The surface this binder covers is a largely helical patch, with nonpolar side chains set among charged ones, beside cysteine-rich loops. It belongs to a NOB1 family endonuclease from Methanomicrobiales, possibly one domain of the full protein. All structures and binding outcomes here are model predictions, not measurements.

Target: MTVVLDASAFFAAGEAVVASFGPGDRLLTTPSVLAEVRDAAARCRLELALERGLAVLEPSASSLGAVDAGVVASGDADRLSVTDRDLLALALEHGGTLVTDDFALQNAALRLGVGCRPIAQRQAAPRRRGYRCAGCGRFGEGPGECPICGSAIVPVRTGRSRGPR

Starting design, a 79-residue minibinder with three helices: QREREERLRRIARKLIRIALHLYRERGKFKKFKSREELSKSIIDEIFEAFLAFLPKSEYPEAYRILNEVVEEFWEALRQ

Predicted structure:
């Protein structure tokens, strides 16, 4: 299946969705997405996806023109960035499913007949009581020894779980 | 395996260089009280990205390699 990834796919919430794609899938994104991903962790995820075969492609002028006309007609034009239009055009051109968390982009895709899959539409409930490694800070699934650094995995009740950067 | 380790080091060097560049652009260096704290922050962010792309059996090797490569970077900057 052909999948077009928005920048949001590379944040932590997109991890499970990106991981669900396998060798038979064609993963695409645009140069404009690369330029937008400036968070260090998200950029590292993007770079790792490139190592696994994520392709970076410019949409054709023809596809961009079709998207421009379509979003003007639907009244979506003012809600969409240059990056959003690039992603729509690339998905239209390759018959791909767009993966994004942006509601304006999802709505525009629907109106253009472009397949769309959300990343984390339903925000998971806030972290319940969690466990994290006392040494490296990585989230654990329960008490025990961290498989990474050997430190104890301990309960955490504060807002200091994996959120702070 | 020797080939896996070499690939992980190449990737780690690339990612650490990228993370340091982004930290510098965003003025994040002043947020850290020590080189150790800065290094831990960078290693943690890269390792968090690794969680989706590496099998769990590779995590200790990847973490070790990240720590080694960060230290190599600091040694190269020492004048």
């Amino acid at each position: 299946m052909t999948v077009v990834l928005d920048a949001s796919a590379f944040f932590a919430a997109g991890e499970a969705v990106v991981a669900s794609f396998g060798p038979g899938d064609r993963l695409l994104t645009t140069p404009s997405v690369l330029a937008e991903v400036r968070d260090a962790a998200a950029r590292c995820r993007l770079e790792l996806a490139l190592e696994r075969g994520l392709a970076v492609l410019e949409p054709s002028a023809s596809s961009l023109g079709a998207v421009d006309a379509g979003v003007v007609a639907s009244g979506d034009a003012d809600r969409l960035s240059v990056t959003d239009r690039d992603l729509l055009a690339l998905a239209l051109e390759h018959g791909g499913t767009l993966v994004t968390d942006d509601f304006a982009l999802q709505n525009a895709a629907l109106r253009l007949g472009v397949g769309c899959r959300p990343i984390a539409q339903r925000q998971a409930a806030p972290r319940r009581r969690g466990y994290r490694c006392a040494g490296c800070g990585r989230f654990g699934e329960g008490p025990g020894e961290c498989p990474i650094c050997g430190s104890a995995i301990v309960p955490v009740r504060t807002g200091r779980s994996r959120g702070p950067r | 395996q020797r080939e896996r380790e070499e690939r992980l080091r190449r990737i780690a060097r690339k990612l650490i260089r990228i993370a340091l560049h982004l930290y510098r652009e965003r003025g994040k260096f002043k947020k850290f009280k020590s080189r150790e704290e800065l290094s831990k922050s960078i290693i943690d962010e890269i390792f968090e990205a690794f969680l989706a792309f590496l099998p769990k059996s590779e995590y200790p090797e990847a973490y070790r390699i990240l720590n080694e490569v960060v230290e190599e970077f600091w040694e190269a900057l020492r004048q």

Each trial mutates the binder and is compared with the parent, the best design so far.

What does I11L/L15F/A52L do to the starting design?

Result: The modelled interface deteriorates sharply, and the binder cannot be placed reliably. In the parent, I11 rests against target E51, L15 against target C44, E47 and L48, and A52 against target E15. Added bulk at 15 or 52 may crowd the fit.

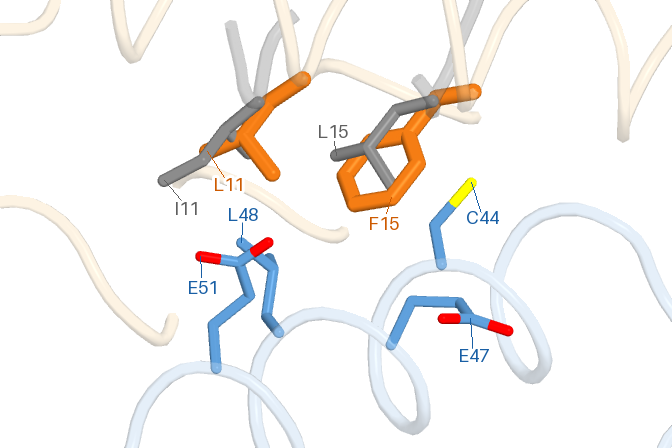
L15F and I11L near target C44, E47, L48 and E51, with old side chains gray, new ones orange and target residues blue. Each close-up shows one of several predicted models, with close polar atoms joined by dashes; the text counts only contacts that most of the models share.

How does E45D/A49G/W74A fare?

Result: The modelled interface improves, making this the parent. Binder E45 lay near the like charge of target D39; the shorter D45 sits against target A40 and A41, plausibly easing repulsion. G49 gives up alanine's packing with target C44 and R45, and the pose shifts. Position 74 has no lasting contact either way. No mutation can be credited alone.

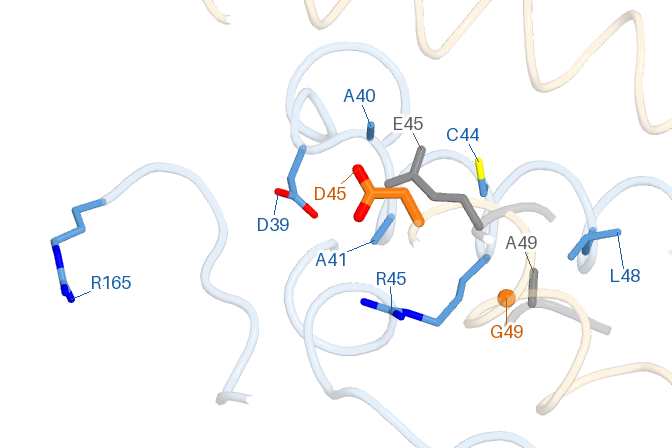
E45D and A49G with target D39, A40, A41, C44, R45 and L48.

What happens with I46V/F47V/K56W?

Result: A steep deterioration of the modelled interface leaves no trustworthy pose. The parent's I46 meets target C44, F47 grazes target R138, and K56 has no regular partner. These contacts do not identify a cause.

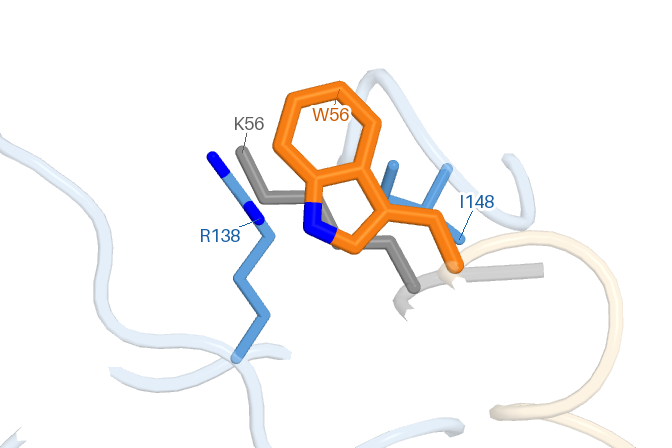
K56W overlaid on the parent's pose, near target R138 and I148.

And with R7L/R10Y/G49Q?

Result: The modelled interface deteriorates greatly, with no dependable placement. The mutations remove binder R10's salt bridge to target E51 and the positive charge of nearby R7. Glutamine may also need room that G49, skimming target R45 and L48, does not.

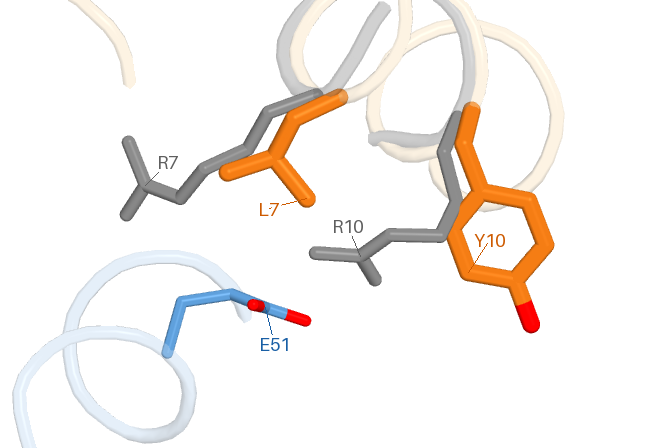
R10Y and R7L overlaid on the parent's pose, beside target E51.

What follows from I11V/I18L/L51E?

Result: Again the modelled interface deteriorates badly and the pose is uncertain. The parent's I11 contacts target E51, I18 contacts target R43 and E47, and L51 brushes target R132. Reshaped packing or the added charge could be responsible.

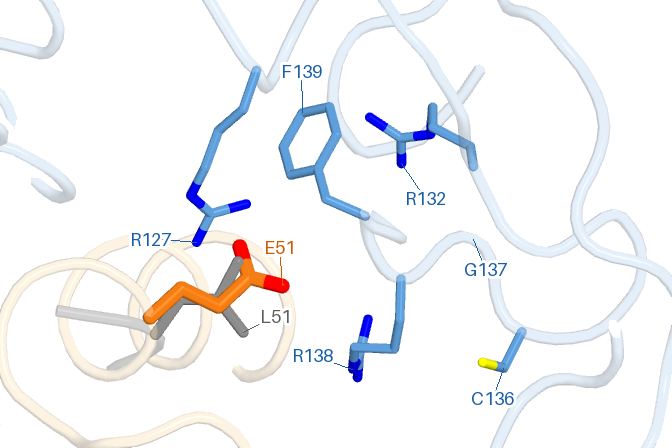
L51E near target R132, R138 and F139.

Where does K14R/E25Q/D45Q/I46Q lead?

Result: To a severe deterioration of the modelled interface, without a credible pose. Binder K14 formed salt bridges with target E47 and E51, and E25 grazed target R38. Polar glutamine may poorly suit the spots D45 and I46 held against target A40, A41 and C44.

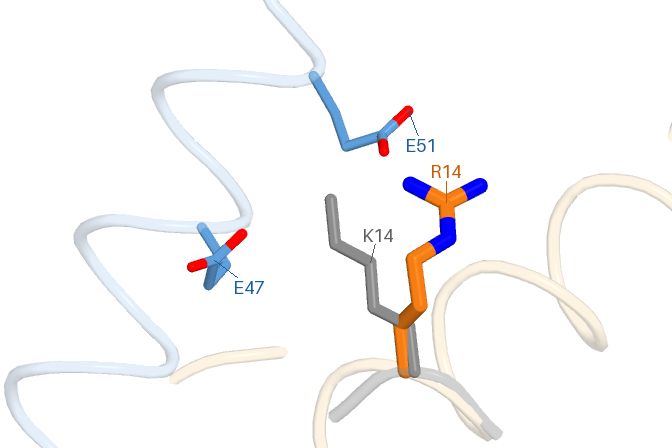
K14R overlaid on the parent's pose, with target E47 and E51.

What comes of E25D/F47Y/G49A/A52R?

Result: The modelled interface deteriorates markedly. Binder D25 and R52 gain salt bridges to target R38 and E15 respectively, A49 regains target C44 and R45, and Y47 skims target I148. However, binder R52 approaches the like charge of target R138, the pose shifts, and F53 trades target V18 and A49 for E51. New salt bridges do not guarantee a better predicted fit.

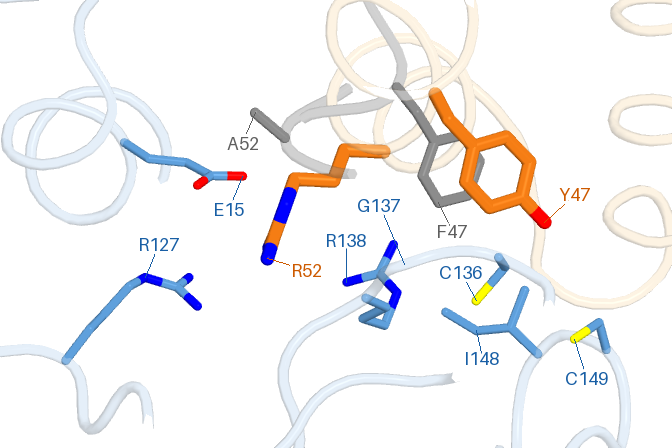
A52R and F47Y with target E15, R138 and I148.

How does R26N/E48D/A52G/P60K compare?

Result: The modelled interface improves, and these mutations carry forward. Where proline only brushed target I148, binder K60 lies along it and forms a salt bridge with target E145. The acid at binder 48 switches from target R45 to R138 as the pose shifts, while positions 26 and 52 remain marginal. A firmer hold on the cysteine-rich region is a plausible explanation.

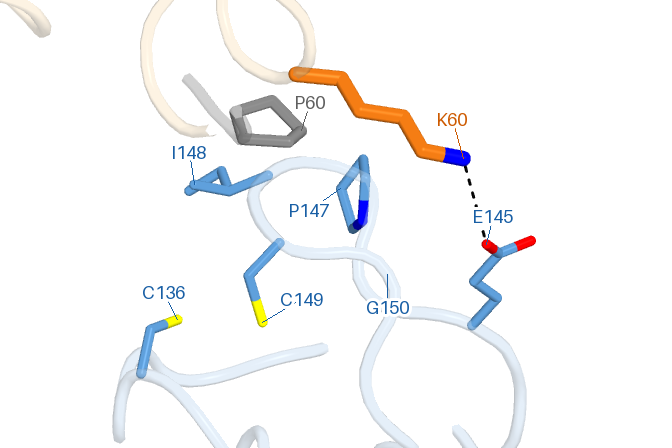
P60K with target E145, P147, I148 and C149.

What is the effect of I11N/L22Q/D45I?

Result: The modelled interface deteriorates. Binder N11 still meets target E51 and I45 covers target A40 and A41, but Q22 loses leucine's contact with target R43. Elsewhere, binder R10's bridge to target E51 and I46's contact with target C44 disappear, suggesting looser seating.

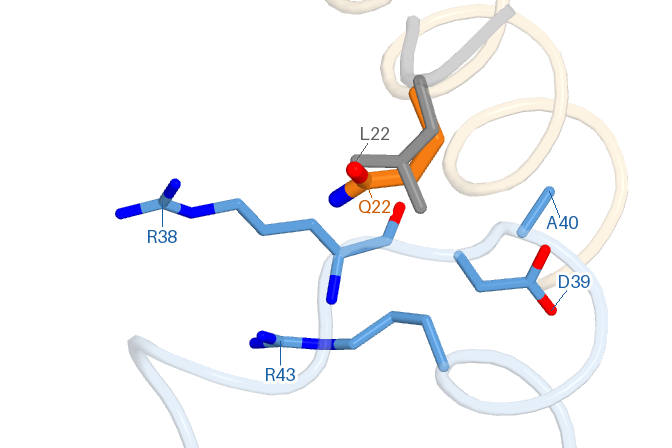
L22Q beside target R38, D39, A40 and R43.

How about R10K/D45E/F47H?

Result: There is a large deterioration in the modelled interface. Binder K10 fails to keep arginine's bridge to target E51, and E45 brings negative charge back near target D39. The smaller, more polar H47 only skims target R138 and I148, where phenylalanine nestled. Each could contribute.

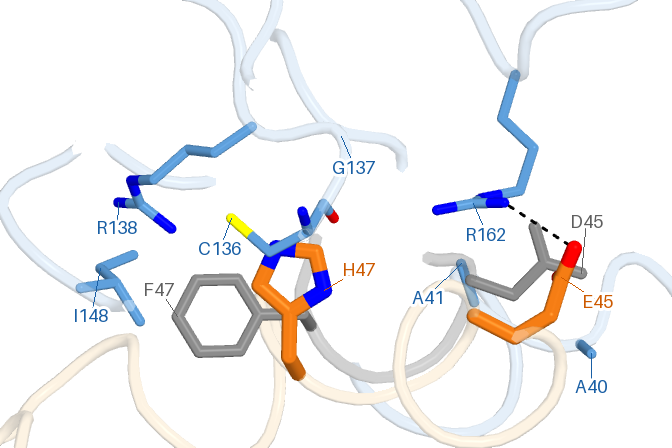
D45E and F47H with target A40, A41, R138 and I148.

What does I18L/L22Y/D45E/Y63H bring?

Result: The modelled interface deteriorates substantially. Binder L18 retains target E47 and Y22 adds a hydrogen bond to target R43. But E45 again nears target D39, and H63 keeps only I148 of tyrosine's target partners C136, I148 and C149. Those costs may outweigh the new bond.

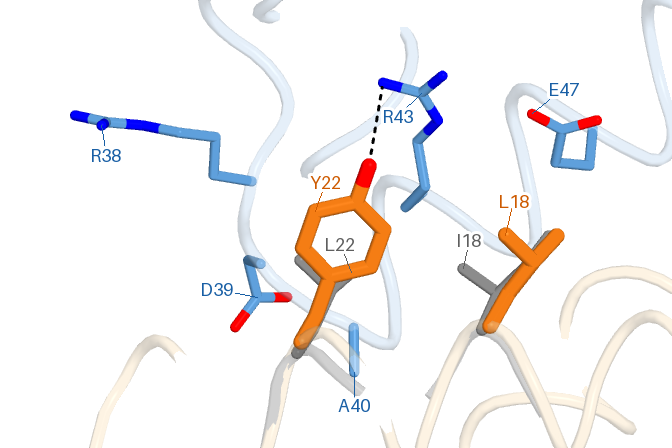
L22Y and I18L with target R38, A40, R43 and E47.

What happens under K40Y/G49Y/F53D/K60N?

Result: The modelled interface deteriorates heavily, and no reliable pose emerges. An acid replaces binder F53's ring against target L48, E51 and R52, and K60's bridge to target E145 becomes impossible. Tyrosines also add bulk where binder 40 and 49 made only glancing contact. Any of these could matter.

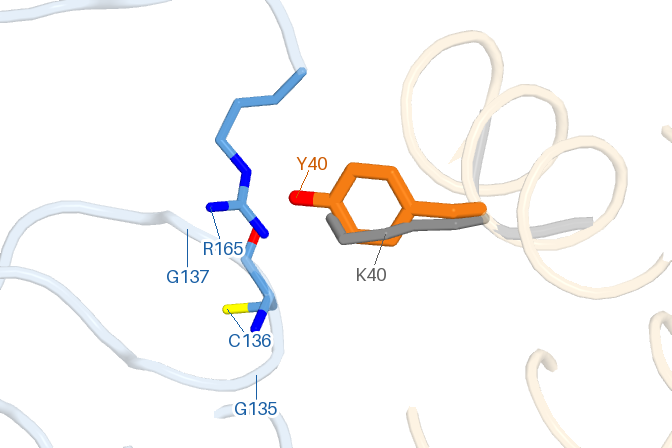
K40Y overlaid on the parent's pose, near target G135, C136 and G137.

How does R10L/L15M/A19S turn out?

Result: The modelled interface deteriorates by a wide margin. Uncharged binder L10 loses the bridge to target E51, and M15 keeps target C44 and E47 but lets go of L48. Binder S19, like alanine, touches the target only lightly, so the first two changes seem likelier causes.

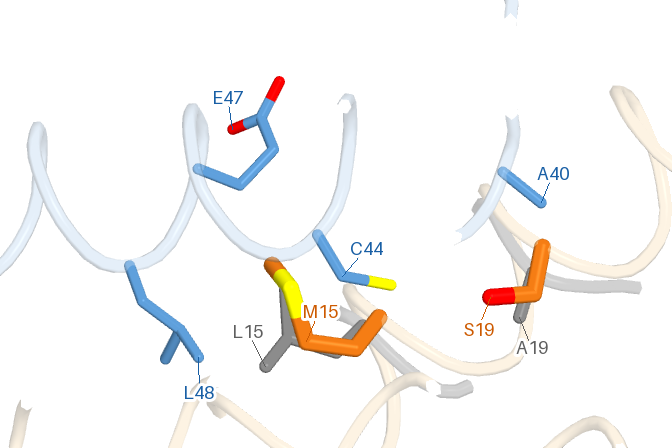
L15M and A19S with target A40, C44, E47 and L48.

And D45E/L51F/F53H?

Result: Deterioration of the modelled interface is pronounced. Binder E45 once more approaches target D39, and F51 loses leucine's faint contact with target R138. H53 retains target L48 but not E51 or R52, perhaps because histidine covers this patch less well than phenylalanine.

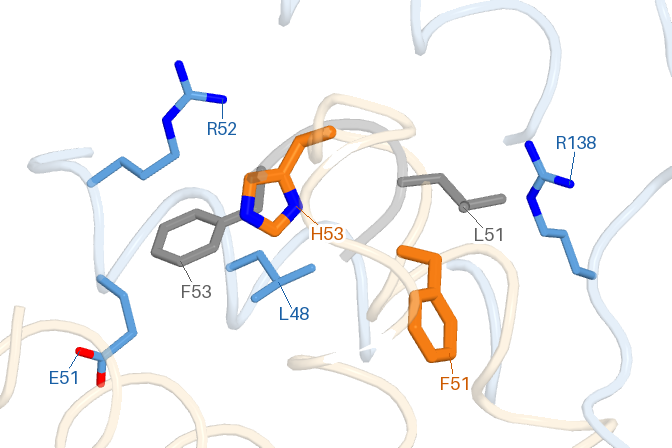
F53H and L51F with target L48, E51, R52 and R138.

What results from D44E/D45L/F53Q?

Result: The modelled interface deteriorates strongly. Binder E44 stays peripheral, L45 extends from target A41 to A40 and C44, and Q53 reaches target A16 and V18 and hydrogen-bonds to the backbone of target R45 and A49. These gains do not explain the outcome, though binder L15's loss of target L48 may contribute.

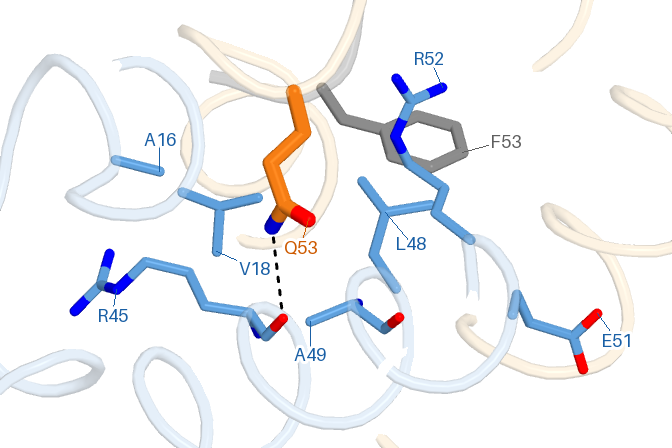
F53Q among target A16, V18, R45, L48, A49 and R52.

What does I46V/F50W/L51A do?

Result: The modelled interface improves, so this becomes the parent. Binder V46 keeps target C44, the larger W50 keeps target L48, and A51 drops a faint contact with target R138. Binder K40 and D45 settle against target C136 and A40 respectively, although R10 and I11 leave target E51 and K14 leaves target E47. Smaller neighbors may accommodate tryptophan, but that is untested. I46V also appeared in the third trial, so its company evidently matters.

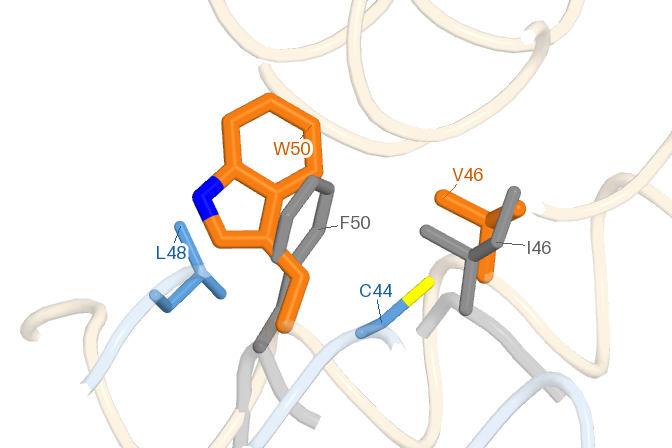
I46V and F50W against target C44 and L48.

The best design overall combines E45D/A49G/W74A, R26N/E48D/A52G/P60K and I46V/F50W/L51A. Its modelled interface is confidently predicted and greatly improved over the start.

Final design: QREREERLRRIARKLIRIALHLYRENGKFKKFKSREELSKSIIDDVFDGWAGFLPKSEYKEAYRILNEVVEEFAEALRQ

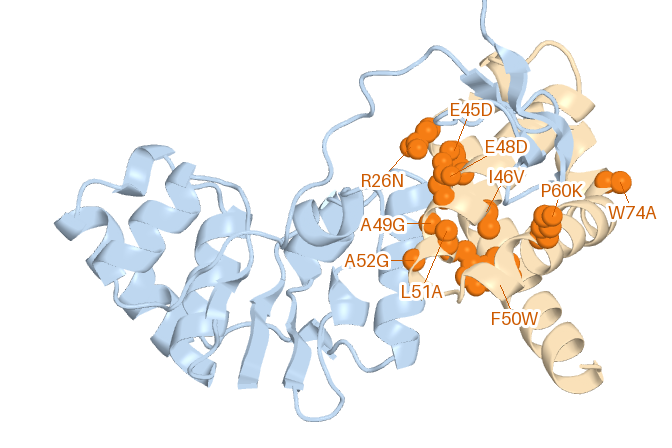
The final complex, with the target pale blue, the binder pale orange and side chains that differ from the start as orange spheres.

What does this target want from a binder? The predictions favor nonpolar cover for its helical patch: binder L15, V46 and W50 over target C44 and L48, F53 across target V18, L48 and R52, and I18, L22 and Y23 along target R38, A40, R43 and E47. At the cysteine-rich region, they favor aromatic F47, Y59 and Y63 around target I148. Opposite charges pair up nearby: binder K14 with target E51, E25 with target R38, D44 and D48 with target R138, and K60 with target E145.

The favored designs keep a short aspartate at binder 45 and glycines at 49 and 52. The predictions argue against glutamate at 45 near target D39, bulk at 49 or 52, and polar replacements for F47, F53 or Y63. Because mutations always came in groups, these preferences are inferences about individual positions.